Minibinder mutations against the flagellar protein FlgN

A lone histidine marked one end of the binding site on FlgN, a flagellar protein from Bacillaceae. Beyond it ran a mostly helical surface of leucines and methionines, interspersed with charged and polar side chains. All structures and binding effects described here were computed, and none was measured.

Target sequence, possibly one domain of the protein: METVQMTSLLERLLQSHTDLLSLGERKTEVLKSGDMKSLDVLLKEEDLQVKRLQQIEKERLVKFVNVTLGDVLEQVEEPQKERLLNLQNRLINIYDDLKDRNQLNQVLLEQSLQYVNMSLSMMQPQSEHVTYNQTKKNPYHNNAASLFDSKA

Starting binder, 75 residues: MSESEVLRDILEQRVLMRALLDLQKFLVYAKGKLASIDSEEEREELREEVEEFKENAPEPFSSILEEVLEMIDSA

The two are predicted to dock like this:
């Protein structure tokens, strides 16, 4: 009974994180294309998925007070133990994939800011002929990457 | 590799992405106003709008908005 509840919980966690990864992949394509309308929609969908995940975690804390997956693994026999270990490994892999995806999307976000800044500079009457002589447009103004270095 | 660390990173990035959406809308608006400035009153009004937006914007956006202020002053 406790093993069945833990297995069901891990499967729901895995599905929820898989859905978040799919959203992250869609954000990558939207950021590359600059489709801000679609980005707004994806952010709203992400809000719902985060709320769903938080509810699953709340359920875990209620059902398994002070009980870890490691504790359950010590008590279960094969084949249930192998099933739980497989779910654990898949969760670890999806966490890594989410982290990598978020890092990629961070770079693309910074590039989107750089593109906006460059477009603004081209609206100036002299941007085509004397851009380098207007050094008051410091390269750090045009480099979105520097905007996020302090968040490391 | 904590689940809460991944979620925190996603949520922090979401704030910046939301602000990017707002920035792009504002820059389209400001570009249109800048092209039609006919008086010092209109210039000062736009300057105040940019300053207000900058006050509420995330820090990474400050330099872009300062550049817009320079454009207003030289238009």
């Amino acid at each position: 009974m406790e093993t069945v509840q833990m297995t069901s919980l891990l499967e729901r966690l895995l599905q929820s994180h898989t859905d978040l990864l799919s959203l992250g992949e869609r954000k990558t394509e939207v950021l590359k294309s600059g489709d801000m309308k679609s980005l707004d929609v994806l952010l709203k969908e992400e809000d719902l998925q985060v709320k769903r995940l938080q509810q699953i975690e709340k359920e875990r804390l209620v059902k398994f007070v002070n009980v870890t997956l490691g504790d359950v693994l010590e008590q279960v026999e094969e084949p249930q133990k192998e099933r739980l270990l497989n779910l654990q490994n898949r969760l670890i892999n999806i966490y890594d994939d989410l982290k990598d995806r978020n890092q990629l999307n961070q770079v693309l976000l910074e590039q989107s800011l750089q593109y906006v800044n460059m477009s603004l500079s081209m609206m100036q009457p002299q941007s085509e002929h004397v851009t380098y002589n207007q050094t008051k447009k410091n390269p750090y103004h045009n480099n979105a990457a520097s905007l996020f270095d302090s968040k490391a | 590799m904590s689940e809460s660390e991944v979620l925190r990173d996603i949520l922090e990035q979401r704030v910046l992405m939301r602000a990017l959406l707002d920035l792009q809308k504002f820059l389209v608006y400001a570009k249109g106003k800048l092209a039609s400035i006919d008086s010092e009153e209109e210039r000062e009004e736009l300057r105040e709008e940019v300053e207000e937006f900058k006050e509420n914007a995330p820090e990474p956006f400050s330099s872009i908005l300062e550049e817009v202020l320079e454009m207003i002053d030289s238009a």

The binder engaged the target through its first and third helices. Each candidate was made from the best design so far, called the parent, and compared with it. Mutations always refer to the binder.

1. L21V raised predicted affinity and was carried forward. In helix 1, the leucine had rested on target M36, L39 and D40, and valine kept the last two. Binder K25 gained a salt bridge to D40, and binder M17 reached target K27. A side chain branched close to the backbone may have let the helix settle better.

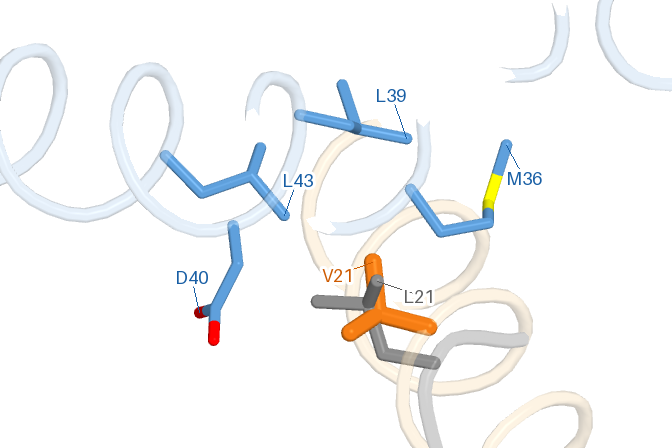
L21V beside target M36, L39 and D40, with the old side chain gray, the new one orange and target residues blue. The close-ups each come from a single predicted structure, whose polar contacts are dashed; only those that persist from model to model count as bonds in the text.

2. R14K left computed binding about level and was not kept. Like arginine, lysine lay against target L43 and formed a salt bridge with D47. Either long, positive side chain apparently served at this helix 1 position.

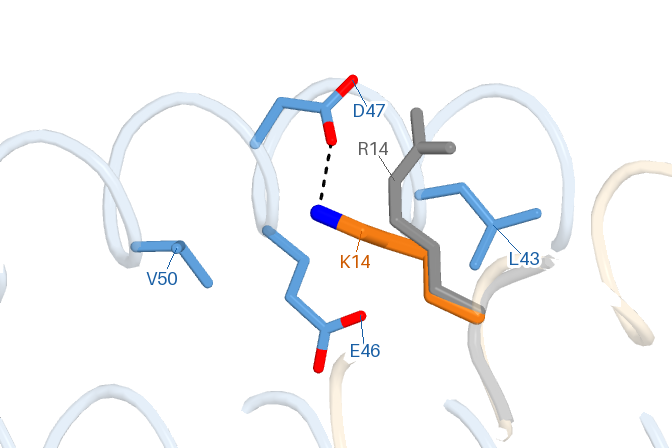
R14K beside target L43 and D47.

3. M17Q/E67R made little difference to predicted affinity, so the parent stayed. In helix 1, glutamine gave up methionine's contacts with target L39 and N105 but hydrogen-bonded to target K27. In helix 3, glutamate had only touched target L120, whereas arginine added hydrogen bonds to N117 and S121. The two mutations could have been individually neutral or could have offset each other.

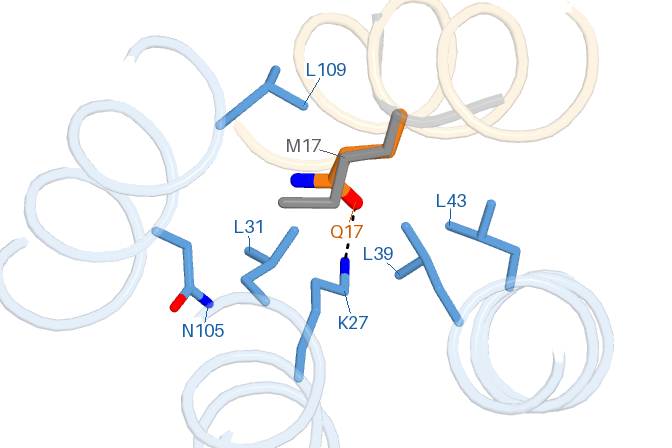
M17Q among target K27, L39, L43 and L109.

4. I64T was expected neither to help nor to hurt, and was set aside. The helix 3 isoleucine had covered target V116, N117 and L120. Threonine kept L120 and hydrogen-bonded to N117, which perhaps compensated for the lost nonpolar contact.

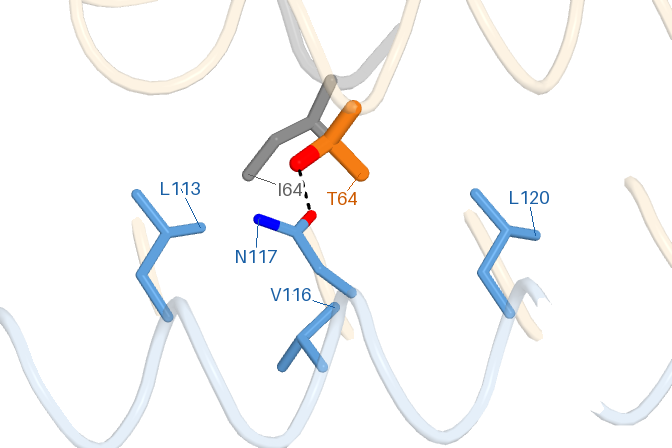
I64T near target V116, N117 and L120.

5. With E67R alone, computed binding went up, giving a new parent. Arginine kept the contact with target L120 and added hydrogen bonds to the side chain and backbone of N117. Its reach and hydrogen-bond donors probably suited this spot better than glutamate's carboxylate. The result also implied that M17Q had cancelled a gain in candidate 3.

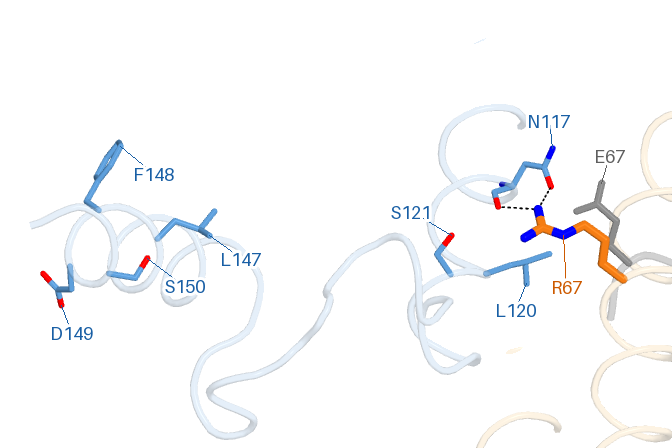
E67R near target N117, L120 and S121.

6. L23P/F61L was far less likely to bind, by the model, and was discarded. Binder L23 had only grazed target L113 and V116, while binder F61 had rested on L113. The candidate could not be placed reliably on the target, leaving no new contacts to read. Proline lacks a backbone NH and may have disrupted helix 1, but losing the aromatic ring in helix 3 could also have mattered.

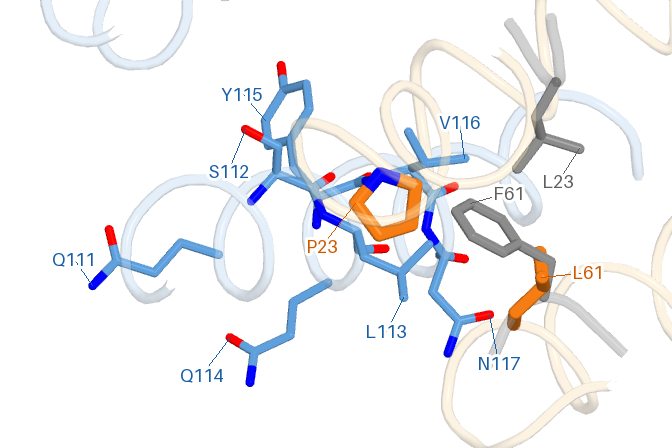
L23P/F61L laid onto the parent's pose, near target L113 and V116.

7. Predicted affinity held steady with K31E, which was not adopted. The helix 1 lysine had touched target M123, and glutamate touched both M123 and F148. Reversing the charge had little effect, suggesting that neither sign was preferred beside these nonpolar residues.

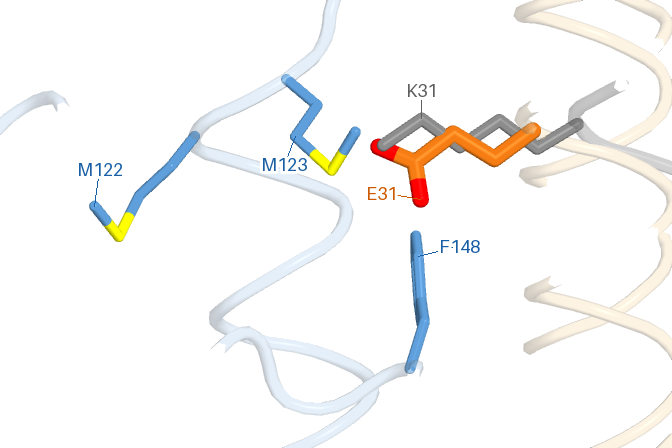
K31E beside target M123 and F148.

8. L27Q sent computed binding sharply down and was dropped. Glutamine retained the helix 1 leucine's contact with target L120 and added a hydrogen bond to S119. However, binder R67 lost its contact with L120 and its bond to the backbone of target N117. The likeliest reading was that a polar amide fitted poorly in this hydrophobic patch and unsettled the neighboring helix.

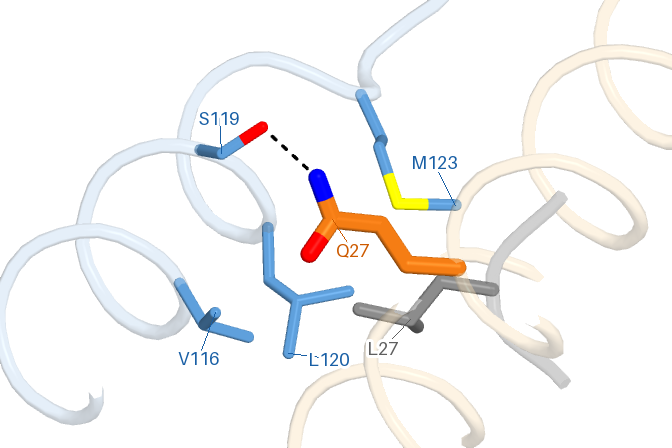
L27Q near target S119 and L120.

9. V21I was about as likely to bind as the parent, by the model, so valine stayed. Isoleucine kept target L39 and D40 and regained M36, while binder K25 lost its salt bridge to D40. Neither contact therefore seemed decisive alone. Valine and isoleucine both branch at the beta carbon, which may explain their advantage over the original leucine.

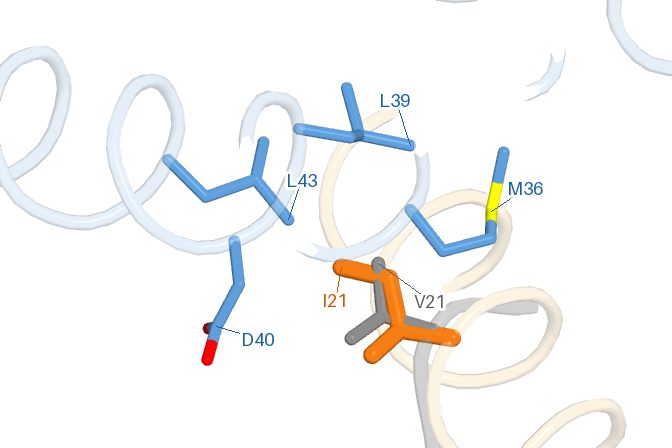
V21I beside target M36, L39 and D40.

10. E3L brought no real change in predicted affinity and was not retained. Near the start of helix 1, glutamate had hydrogen-bonded to target H17 and touched Y95, but sat close to the like charge of E57. Leucine removed that repulsion and reached L53, at the price of the hydrogen bond and the Y95 contact. These effects may have balanced.

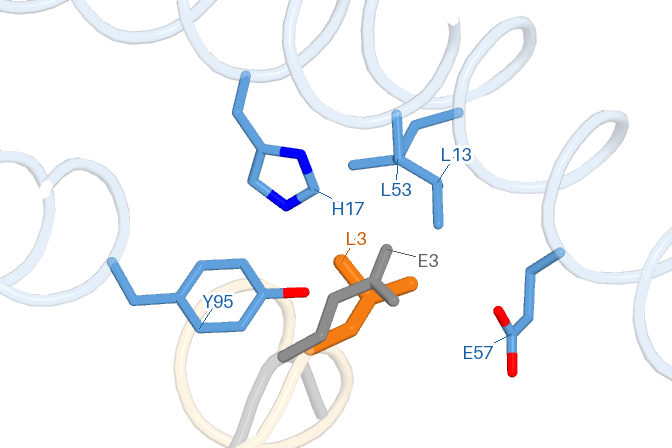
E3L among target H17, L53, E57 and Y95.

11. For M17F, computed binding was essentially unchanged, and the parent stood. Phenylalanine kept methionine's contacts with target K27, L43 and L109, lost L39, and picked up target L31 and N105. The pocket seemed to accept a single aromatic ring without rewarding it.

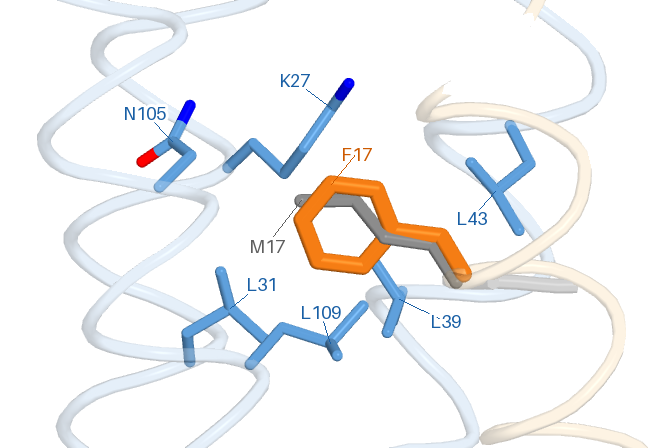
M17F among target K27, L31, L43 and L109.

12. K31L was expected to help, and this candidate became the parent. Where lysine had met only target M123, leucine met M123 and F148. Glutamate had reached the same pair without benefit, so the gain probably came from placing an uncharged, hydrophobic side chain against them. It outweighed any cost from binder R67 losing its bond to the backbone of target N117.

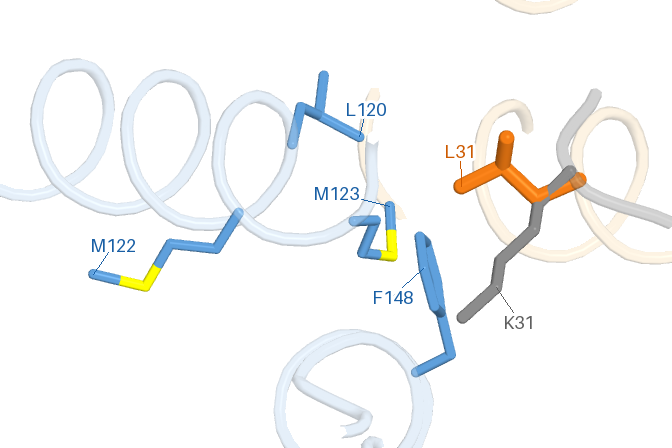
K31L beside target M123 and F148.

13. E3T/M71Y left predicted affinity where it was and went no further. Threonine removed the charge near target E57, hydrogen-bonded to H17 and Y95, and touched L53. In helix 3, tyrosine kept methionine's contacts with target M123 and Q124, and added packing and a backbone hydrogen bond at L120. The contacts did not explain why these additions brought no gain.

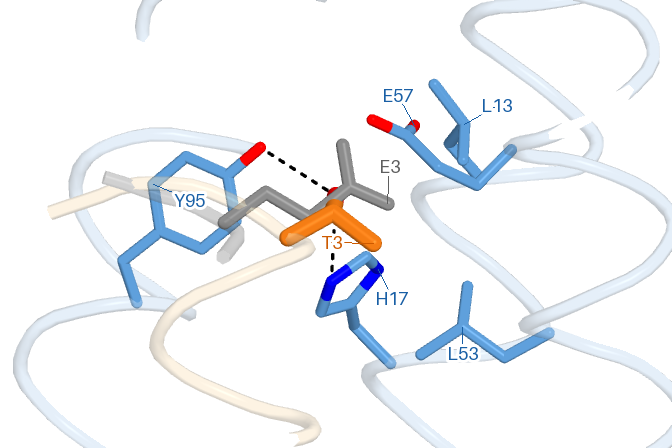
E3T near target H17, E57 and Y95.

14. P60I/I64V was more likely to bind, by the model, and both mutations were carried forward. In helix 3, proline had scarcely reached target L113, whereas isoleucine sat against it. Valine at 64 gave up L113 but kept target V116 and N117. In helix 1, binder L20 gained target L113 and F148, and binder Q24 also reached F148. Shifting hydrophobic bulk toward position 60 may have improved the fit, though neither mutation was tested alone.

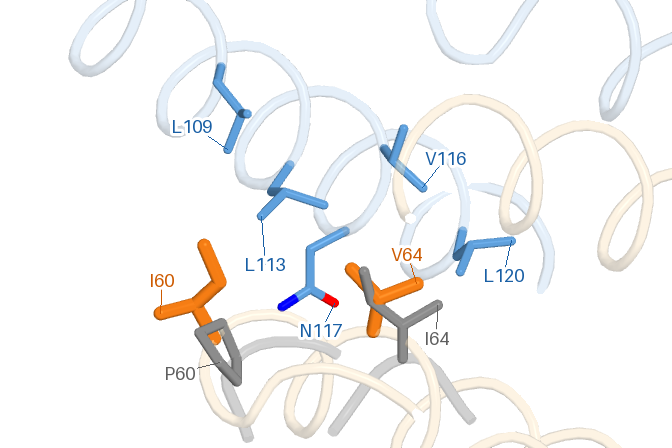
P60I/I64V near target L113, V116 and N117.

15. Computed binding barely moved with M1V/R67Q, and the parent was retained. At the binder's N-terminus, valine contacted target Y95 and K99, where methionine had only brushed Y95 and D96. Glutamine kept target L120 but lost arginine's S121 contact and N117 hydrogen bond, while the backbone of binder V64 bonded to N117 instead. Either arginine was dispensable in this setting or the other changes covered its loss.

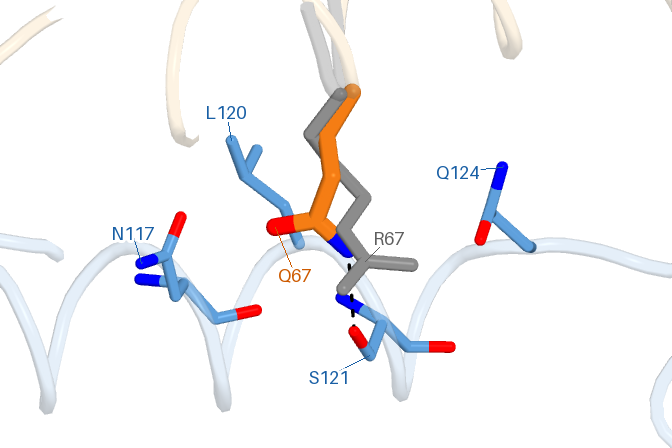
R67Q near target N117, L120 and S121.

16. M17W lowered predicted affinity and was rejected. Tryptophan kept methionine's contacts with target L31, L39, L43, N105 and L109, and added target K27. Elsewhere, binder Q13 exchanged target N105 for Q106, and binder L20 lost target L113. Since phenylalanine had been tolerated, the larger double ring probably crowded the pocket and displaced its neighbors.

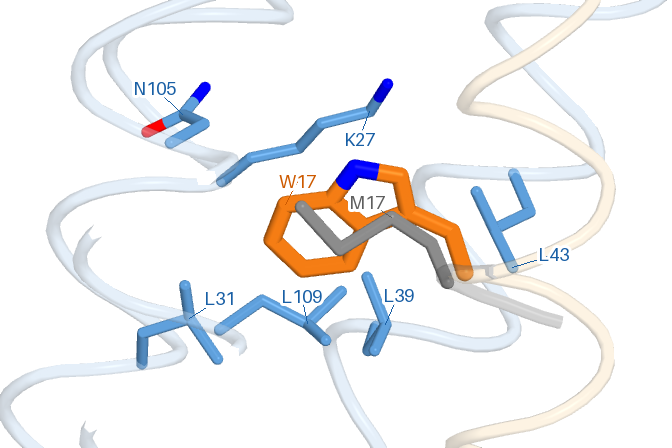
M17W among target K27, L31, L39, L43 and L109.

The best design overall was candidate 14, carrying L21V/K31L/P60I/I64V/E67R. Its predicted affinity was far above that of the starting binder, and its interface was modelled with confidence.

Final binder: MSESEVLRDILEQRVLMRALVDLQKFLVYALGKLASIDSEEEREELREEVEEFKENAPEIFSSVLERVLEMIDSA

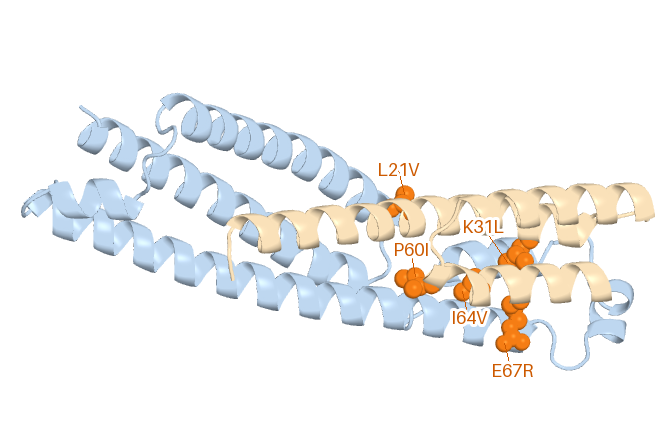
The final complex, with the target pale blue, the binder pale orange and side chains that differ from the start as orange spheres.

The predictions favored hydrophobic side chains along the target surface running from L113 through L120 and M123 to its C-terminal residues. Leucine at binder 27 was strongly preferred to glutamine, and leucine at binder 31 to either charge tried. In the final model, these lay against target L147 and against L120, M123 and A144, respectively. Binder I60 and V64 were favored as a pair, covering target L113 and V116 alongside binder F61. Arginine at binder 67, facing target N117, was preferred to glutamate, though it was not shown to be essential.

Along helix 1, the predictions favored valine or isoleucine at binder 21, against target L39 and D40. Binder 17 suited methionine or phenylalanine in the pocket around target L43 and L109. Binder 14 accepted either arginine or lysine opposite target D47, while replacing binder E3 beside the histidine brought no gain.

The changes to avoid, by these predictions, were a polar amide at binder 27, tryptophan and probably glutamine at binder 17, and L23P/F61L, with the mid-helix proline the likelier cause. Extra contacts or hydrogen bonds alone were a poor guide to computed binding.